Student: The target is Tail assembly chaperone, possibly one domain of it, and the binder is a nanobody. Residues are numbered sequentially along each chain as shown.
Target: MAAKNDDLRVGYDIVFADGATRKIKPLTIRQLRSFMKVMDKMQDLDTEDTTQSMSDEDIDNMVEAAAIALSKVDKELSEDSDALEDALDLRCFGALMAASMGNDPNLDQ
Starting nanobody: QVQLVESGGGLVQPGRSLRLSCAASGYILVLVDVAWYRQAPGKQRELVASISMYGSIDYADSVKGRFTISRDNGKNTVYLQMNSLKPEDTAVYYCNVKRRDYWGQGTQVTVSS

Co-folded model of the target and the binder:
Amino acid sequence: MAAKNDDLRVGYDIVFADGATRKIKPLTIRQLRSFMKVMDKMQDLDTEDTTQSMSDEDIDNMVEAAAIALSKVDKELSEDSDALEDALDLRCFGALMAASMGNDPNLDQ
Amino acid sequence: QVQLVESGGGLVQPGRSLRLSCAASGYILVLVDVAWYRQAPGKQRELVASISMYGSIDYADSVKGRFTISRDNGKNTVYLQMNSLKPEDTAVYYCNVKRRDYWGQGTQVTVSS
């Protein structure tokens, strides 16, 4: 009742590729600044080469962005890039981006 | 080359539903903003719905409450669920990657009795 307009969502539960569920909250402003700086590096993805997969640099940036988003949720994972790479796939990364911005990740994802 | 392929169009009666798909090849949709546009004969192309890489969604007023845009990153596909279709929804529907200005070939939706 009392949480009506106050859908006091502390975050969204996201199932990661390692099978664990983690509750992802909207980023603090400090996290957002760092997160957006990393995501901005991926703005130069070249789509003219249809045979090119994501580069190692693009993957590194995705992992770094996820680490920022997880730093207050799963600090140990956020500090272990190898484990984090095993915990991420494109499905959960998309959900992580949405939840990090305060958006509902369950838009048929 | 990057290809966006729309599908799911067809001829349906008013009040029925269709689900359009926009599948990408040679390109990862999770990192981009995607939009659905439509163009009816003799009219300008208009925005129908958009979904950002961060999950923010926007709809044209004419389709709010009837259409739902969604994204399946596991299938690298964006959808447009179109319910309660009206004759004025008749158009060719296109998906578009906004920052790259990539467009598909379009899929025809015709709503008539």
């Amino acid at each position: 009742m009392a949480a009506k307009n106050d859908d006091l969502r502390v975050g969204y539960d996201i199932v990661f590729a390692d099978g664990a569920t983690r509750k992802i909250k909207p980023l603090t402003i400090r996290q957002l600044r760092s997160f957006m700086k990393v995501m901005d590096k991926m703005q130069d993805l070249d789509t003219e080469d249809t045979t090119q997969s994501m580069s190692d640099e693009d993957i590194d940036n995705m992992v770094e962005a996820a680490a920022i988003a997880l730093s207050k949720v799963d600090k140990e994972l956020s500090e272990d890039s190898d484990a984090l790479e095993d915990a991420l796939d494109l499905r959960c990364f998309g959900a992580l981006m949405a939840a990090s911005m305060g958006n509902d990740p369950n838009l048929d994802q | 080359q990057v290809q966006l392929v729309e599908s799911g169009g067809g001829l349906v009666q008013p009040g029925r539903s269709l689900r359009l798909s926009c599948a990408a090849s040679g390109y990862i949709l999770v990192l981009v903003d995607v939009a659905w546009y439509r163009q009816a004969p003799g009219k300008q192309r208009e925005l129908v719905a958009s979904i950002s890489m961060y999950g923010s969604i926007d709809y044209a007023d004419s389709v709010k409450g009837r259409f739902t845009i969604s994204r399946d990153n596991g299938k690298n596909t964006v959808y447009l669920q179109m319910n309660s279709l009206k004759p004025e929804d008749t158009a060719v529907y296109y998906c578009n990657v906004k920052r790259r200005d990539y467009w598909g070939q379009g899929t025809q939706v015709t709503v008539s009795s």

Tutor: Keep in mind that nobody has made or tested any binder discussed here. The structures are modelled, and every effect on binding is a prediction.

Student: The starting design is the first incumbent. In CDR1, V30 lies loosely against the target's L90, G94 and M97. In CDR2, G55 grazes A98, N103 and L107, and in CDR3, R99 comes near Q43. Is the V30I/G55F/R99L variant predicted to bind the target less well?

Tutor: Yes, weaker binding is predicted, so the incumbent stays. The variant's modelled pose is too uncertain to read new contacts from. Perhaps the loss of arginine's positive charge at 99 hurts, but three mutations changed together and none can be singled out.

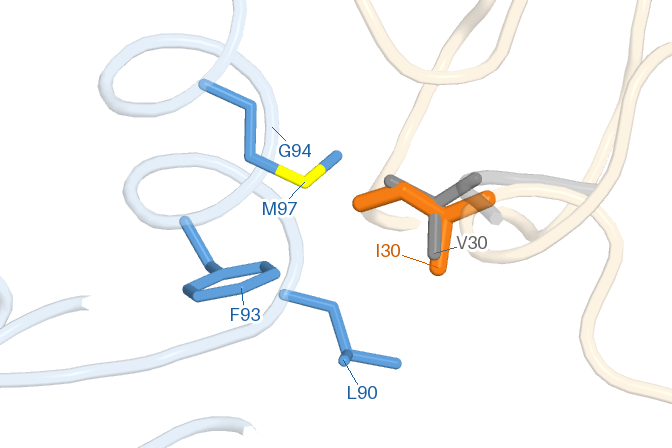
V30I, with the old side chain in gray, the new one in orange and the target's L90, F93, G94 and M97 in blue. The close-ups each come from a single predicted structure, whose polar contacts are dashed; some don't hold up in repeat predictions, and the text doesn't count them.

Student: Now Y54Q/R99G. Y54, in CDR2, packs against the target's M36, M97 and M101, and its backbone hydrogen-bonds to N103. R99 still only nears Q43. If both mutations went into the binder, would the complex be more or less stable?

Tutor: Less stable, by the predictions, and the incumbent is kept. Again the new contacts can't be modelled reliably. A likely factor is that glutamine is more polar than tyrosine and has no ring to offer a cluster of methionines, though R99G may contribute too.

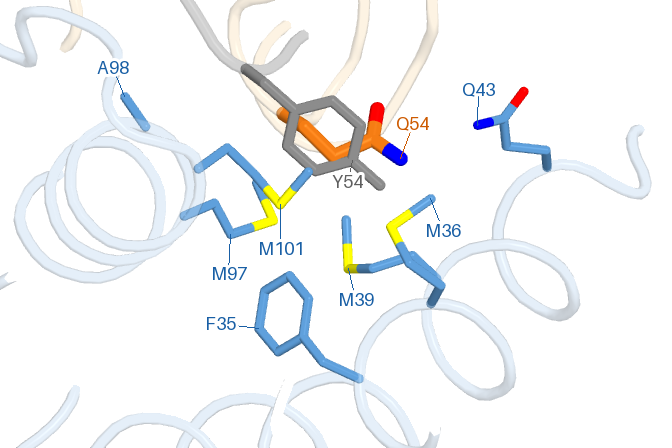
Y54Q beside the target's M36, M97 and M101, with F35, M39, Q43 and A98 also drawn.

Student: What's the verdict on I28R/M53L/G55E? I28, in CDR1, packs against the target's M54. M53, in CDR2, lightly meets M39, Q43 and M97, and G55 skims A98, N103 and L107.

Tutor: Unfavourable, with much weaker binding predicted. The incumbent stays, and the variant's pose is unreliable. Charge may be the trouble, since arginine replaces an oily side chain next to a methionine. The other two mutations could share the blame.

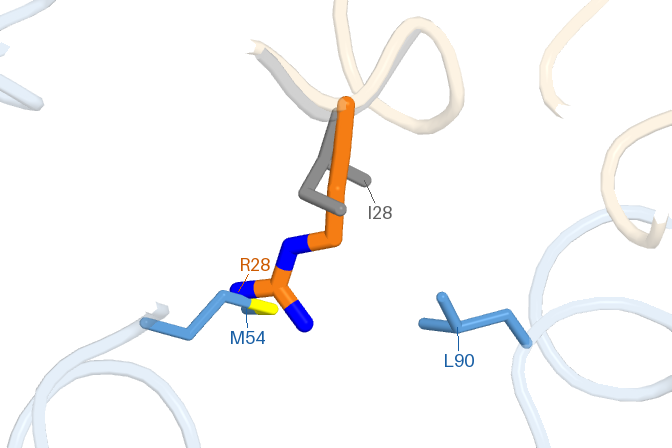
I28R, laid onto the earlier design's pose, near the target's M54 and L90.

Student: Next is V30L/Y54I/R99T. V30 has its loose contacts with L90, G94 and M97, Y54 has its methionines and the backbone bond to N103, and R99 sits near Q43. Is weaker binding than the incumbent's predicted?

Tutor: Yes, weaker binding is predicted, and nothing is carried forward. No trustworthy contacts emerge for the new residues. Isoleucine is oily, but it lacks tyrosine's ring and hydroxyl, which may matter at 54. The data can't separate that from the changes at 30 and 99.

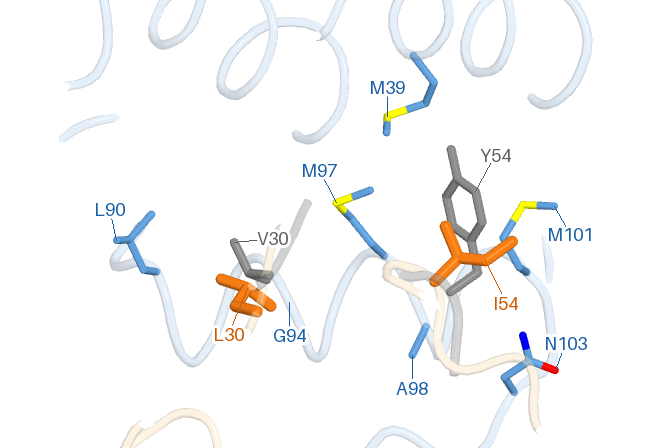
Y54I and V30L near the target's M39, L90, G94, M97, A98, M101 and N103.

Student: Consider L31N/S56R/I57Y. L31, in CDR1, packs against the target's M42. In CDR2, S56 touches N103 lightly and I57 packs against L107. With these mutations, would the complex be more or less stable?

Tutor: Much less stable, according to the predictions, so the incumbent remains. The model gives no dependable replacement contacts. One plausible cause is polarity, as asparagine is a poor match for the methionine that leucine was covering. The mutations at 56 and 57 remain possible culprits.

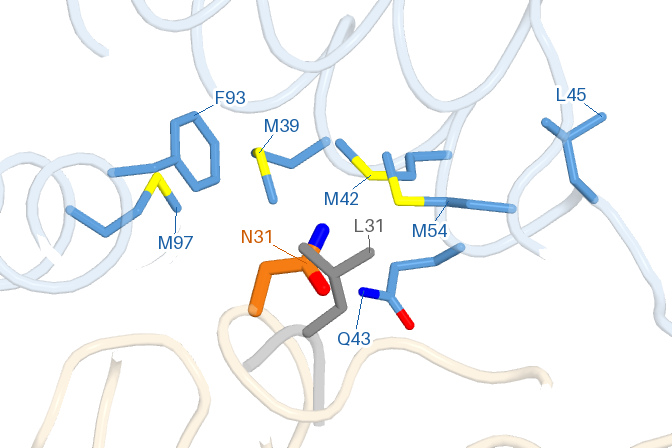
L31N near the target's M42, with M39, Q43, L45, M54, F93 and M97 also drawn.

Student: What's the verdict on I28M/G55Y? I28 packs against M54, while G55, with no side chain, just brushes A98, N103 and L107.

Tutor: Favourable: binding is predicted to improve by a large margin, and both mutations are carried forward in a new incumbent. Y55 now packs against the target's A98 and P105, and M28 covers S53 as well as M54. Nearby, V30 gains F93, and M53 and Y54 both reach M39, though Y54 gives up M36. Tyrosine probably helps by supplying a broad aromatic surface where glycine had none, but M28 arrived with it.

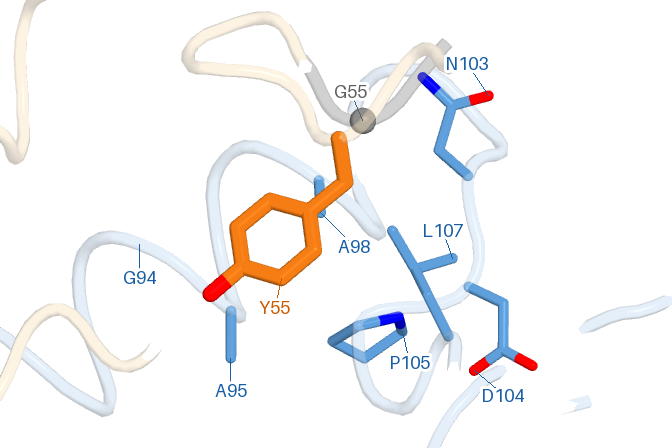
G55Y near the target's A98 and P105, with G94, A95, N103, D104 and L107 also drawn.

Student: On that new incumbent, try V30Y/S52D/R100K. V30 packs against F93. S52, in CDR2, has no steady contact with the target. R100, in CDR3, hydrogen-bonds through its side chain to the backbone of T47. Is this variant predicted to bind less well?

Tutor: No; better binding is predicted, and all three mutations are carried forward. Y30 packs against the target's M54, M62, L90 and F93. K100's side chain now hydrogen-bonds to the backbone of D46, T47 and D49. L31 gains D46 and a bond from its own backbone to Q43, while M53 and Y54 lose M39. Tyrosine's larger ring plausibly fills the oily patch better than valine. D52 still has no steady contact, so its share is unexplained.

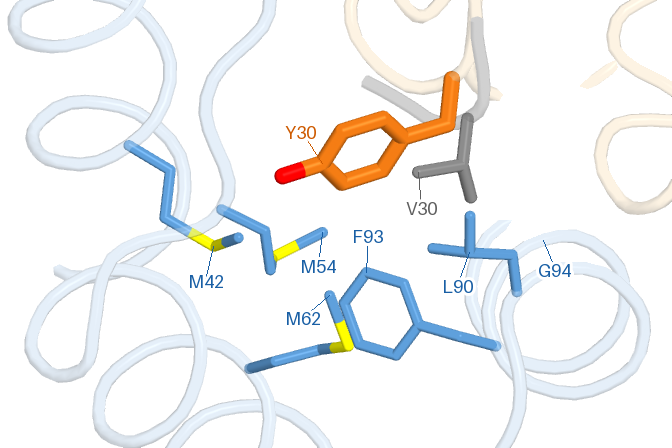
V30Y near the target's M54, M62, L90 and F93, with M42 and G94 also drawn.

Student: Now L31F/Y54D. L31 packs against the target's M42 and D46, and its backbone bonds to Q43. Y54 packs against M97 and M101, with its backbone bonded to N103. More stable or less?

Tutor: Much less stable, the predictions say, and the incumbent holds. The new pose is too doubtful to interpret. Aspartate would bring a negative charge to an oily methionine surface, which may explain part of the loss, but L31F isn't tested separately.

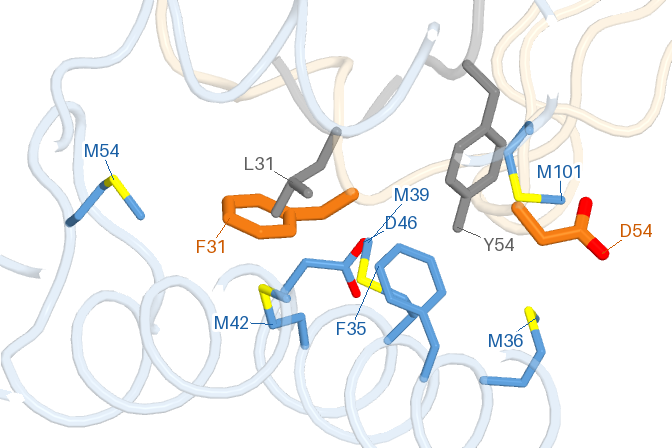
L31F and Y54D near the target's F35, M36, M39, M42, D46, M54 and M101.

Student: What's the verdict on M28P/Y55G? M28 touches the target's Q52, M54 and L90, and Y55 packs against G94, A98 and P105.

Tutor: Unfavourable, with much weaker binding predicted. The incumbent is unchanged, and the variant's contacts can't be placed with confidence. Glycine removes the whole side chain that covered A98 and P105, a reasonable suspect, though proline at 28 came with it.

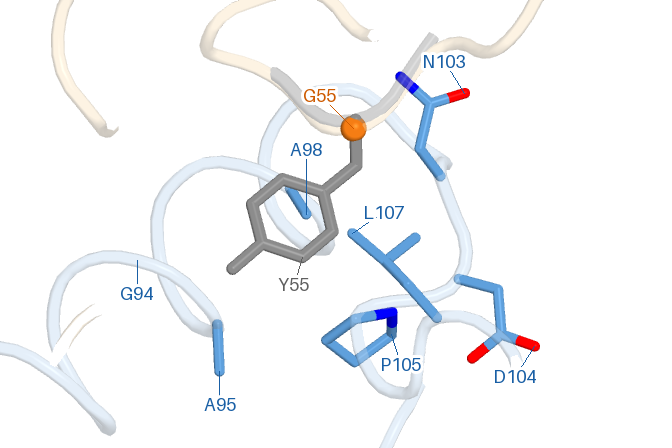
Y55G near the target's G94, A98 and P105, with A95, N103, D104 and L107 also drawn.

Student: Next comes Y30F/Y54F/Y55Q. Y30 packs against M54, M62, L90 and F93, Y54 against M97 and M101, and Y55 against G94, A98 and P105. Is weaker binding than the incumbent's predicted?

Tutor: Yes, much weaker binding is predicted, and the incumbent stays. Yet F54 keeps its contacts and adds the target's F35, M36 and M39. F30 loses only M54. Q55 swaps G94 for L107 and hydrogen-bonds to the backbone of P105. Elsewhere, Y27 loses its contacts with D46, and L31 its backbone bond to Q43. Those polar losses may count, but the contacts alone don't account for so large a drop.

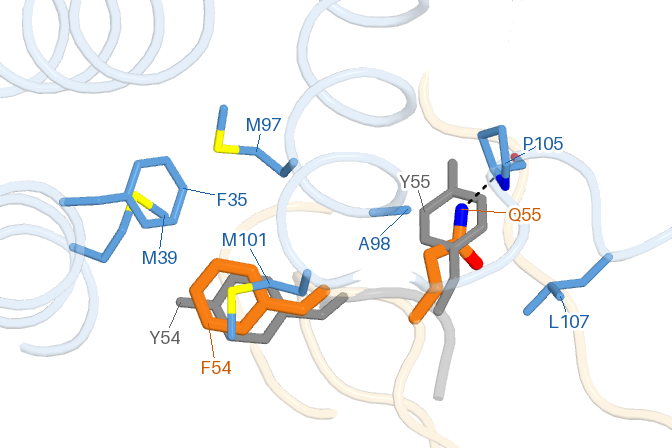
Y54F and Y55Q near the target's F35, M39, M97, A98, M101, P105 and L107.

Student: Then Y27S/Y30W/S56K. Y27, in CDR1, hydrogen-bonds to the target's D46 and packs against it. Y30 has its four oily partners, and S56 merely skims N103. More stable or less?

Tutor: Much less stable, as predicted, so nothing is carried forward. S27 has no steady contact, W30 keeps M62, L90 and F93 but loses M54, and K56 does no more than S56 did. M28 also loses Q52, and L31 loses M42 and its bond to Q43. Serine is probably too small to replace tyrosine at D46, though W30 may also disturb the fit.

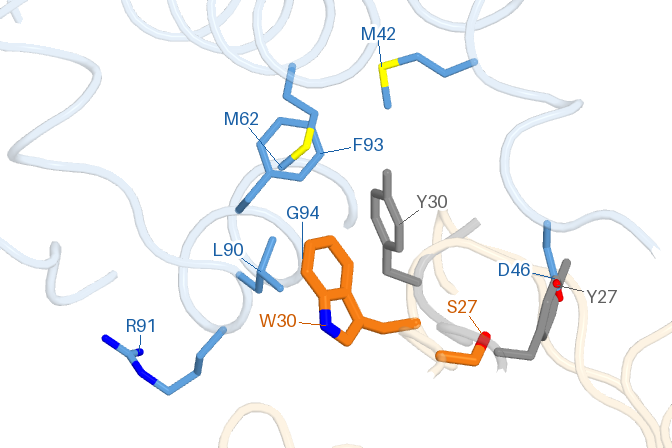
Y30W and Y27S near the target's M42, D46, M62, L90, R91, F93 and G94.

Student: What's the verdict on G26A/L31I/Y102F? G26, in CDR1, skims T51 and Q52. L31 packs against M42 and D46 and has its backbone bond to Q43. Y102, in CDR3, comes near T50.

Tutor: Unfavourable, with much weaker binding predicted, and the incumbent is retained. These are small chemical changes for such a large effect. With no reliable pose for the variant, the contacts don't explain it.

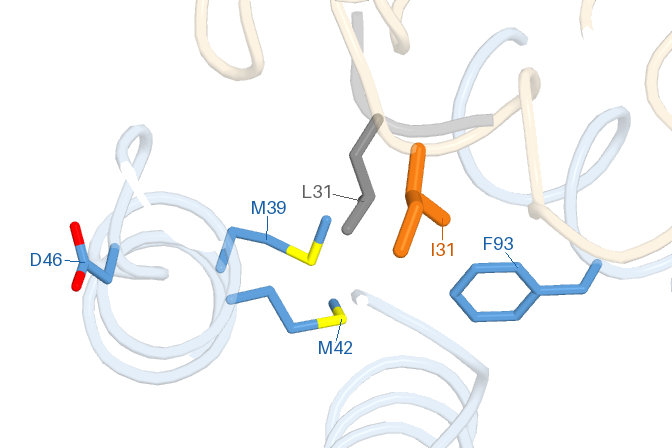
L31I near the target's M42 and D46, with M39 and F93 also drawn.

Student: How about S56N/R99Q/Y102R? R99 now forms a salt bridge with the target's D46 and a hydrogen bond to T47, while S56 and Y102 lie loosely by N103 and T50. Is weaker binding predicted?

Tutor: Yes, much weaker binding is predicted, leaving the incumbent in place. The variant's own contacts are uncertain, but neutral glutamine cannot form a salt bridge with D46. That is a likely contributor, with the mutations at 56 and 102 unresolved.

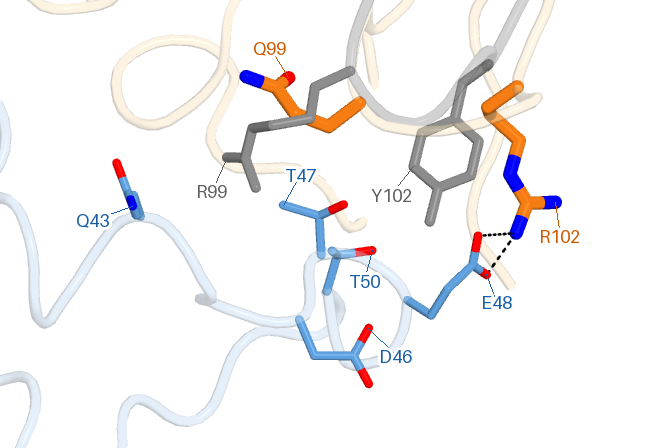
R99Q and Y102R near the target's Q43, D46, T47, E48 and T50.

Student: And Y27H/S56F/R99L? Y27 and R99 both engage D46, R99 also bonds to T47, and S56 grazes N103. Would the complex be more or less stable?

Tutor: Much less stable, on the predictions, and the incumbent stands. The binder shifts on the target. F56 gains M101, but H27 only grazes D46 and L99 has no steady contact. Y30 also loses M54 and M62. Losing arginine's charge opposite D46 probably costs more than F56 gains, though the shift blurs any assignment.

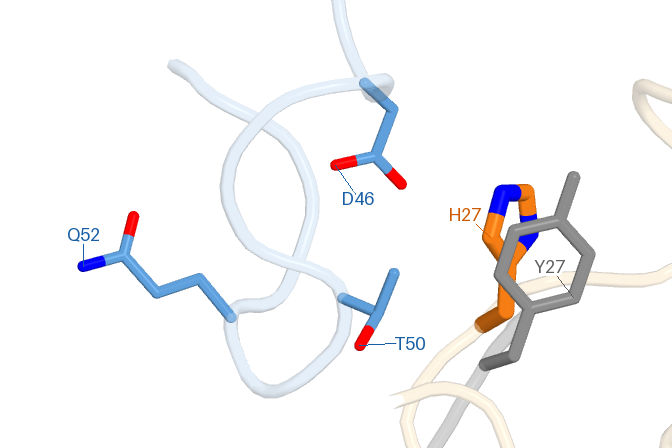
Y27H near the target's D46, T50 and Q52.

Student: What's the verdict on G26Q/Y27F/Y54D? G26 skims T51 and Q52, Y27 holds D46, and Y54 packs against M97 and M101 with its backbone bond to N103.

Tutor: Unfavourable, with much weaker binding predicted, so the incumbent is kept. No new contacts can be trusted. Aspartate's charge again looks ill suited to the methionines around 54, but Y27F, which removes a hydroxyl near D46, could matter too.

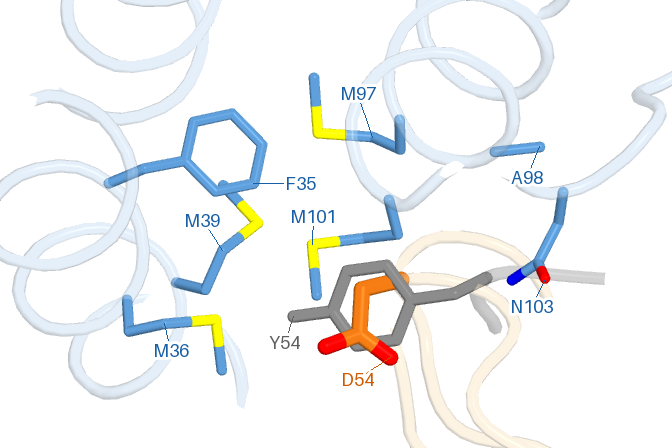
Y54D near the target's M97, M101 and N103, with F35, M36, M39 and A98 also drawn.

Student: Try M28A/Y55K. M28 covers Q52, M54 and L90, and Y55 covers G94, A98 and P105. Is the variant predicted to bind less well than the incumbent?

Tutor: Yes, much weaker binding is predicted, and neither mutation is kept. The pose is again unclear. Lysine is long enough but has no aromatic ring, which may be what 55 misses. Alanine's short side chain at 28 could add to the loss.

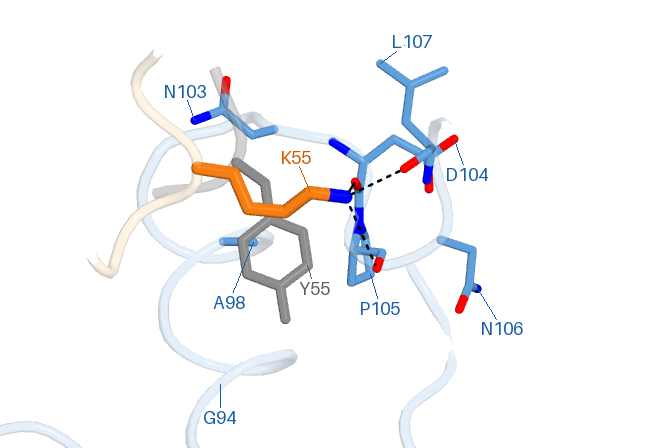
Y55K near the target's G94, A98 and P105, with N103, D104, N106 and L107 also drawn.

Student: Now take Y55I/K100R. Y55 has the same three partners, and K100's side chain bonds to the backbone of D46, T47 and D49. More stable or less?

Tutor: Much less stable, the predictions suggest, and the incumbent remains. The new contacts can't be resolved. Position 100 keeps its positive charge, so losing the ring at 55 is the simpler suspect, although K100R may disturb the bonds to the backbone.

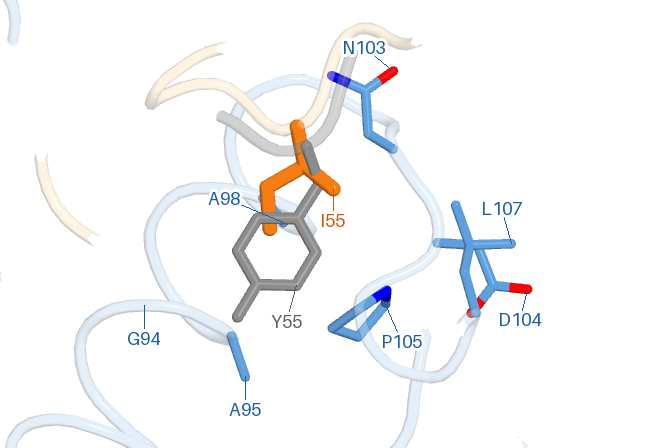
Y55I, laid onto the earlier design's pose, near the target's G94, A98 and P105, with A95, N103, D104 and L107 also drawn.

Student: So which design is the overall best?

Tutor: The one carrying I28M/V30Y/S52D/G55Y/R100K, predicted to bind far better than the start, with moderate confidence in its modelled interface.
Final nanobody: QVQLVESGGGLVQPGRSLRLSCAASGYMLYLVDVAWYRQAPGKQRELVASIDMYYSIDYADSVKGRFTISRDNGKNTVYLQMNSLKPEDTAVYYCNVKRKDYWGQGTQVTVSS

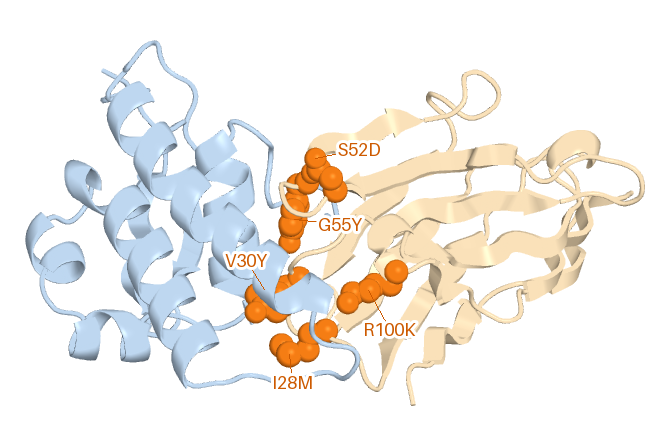
The whole final complex, with the target in pale blue, the binder in pale orange and the side chains changed from the start as orange spheres.

Student: What does this target want from a binder?

Tutor: The predictions favor an oily, largely aromatic surface beside a positively charged one. Y30 serves the target's M54, M62, L90 and F93, and Y55 serves G94, A98 and P105. At 55, glycine, glutamine, lysine and isoleucine all appear in losing variants, as does phenylalanine, tried on the starting design, so a ring alone may not be enough. Y54 suits the methionines M97 and M101, and aspartate there is best avoided. M28 is favored over arginine, proline or alanine, and L31 over asparagine, phenylalanine or isoleucine.

Around D46, the predictions favor keeping R99 for its charge, K100 for its bonds to the target's backbone, and Y27 for its hydrogen bond. Every replacement tried at 99 was uncharged, and each came in a losing variant. Because mutations always came in groups, these are preferences for whole combinations, and no single position's effect is settled.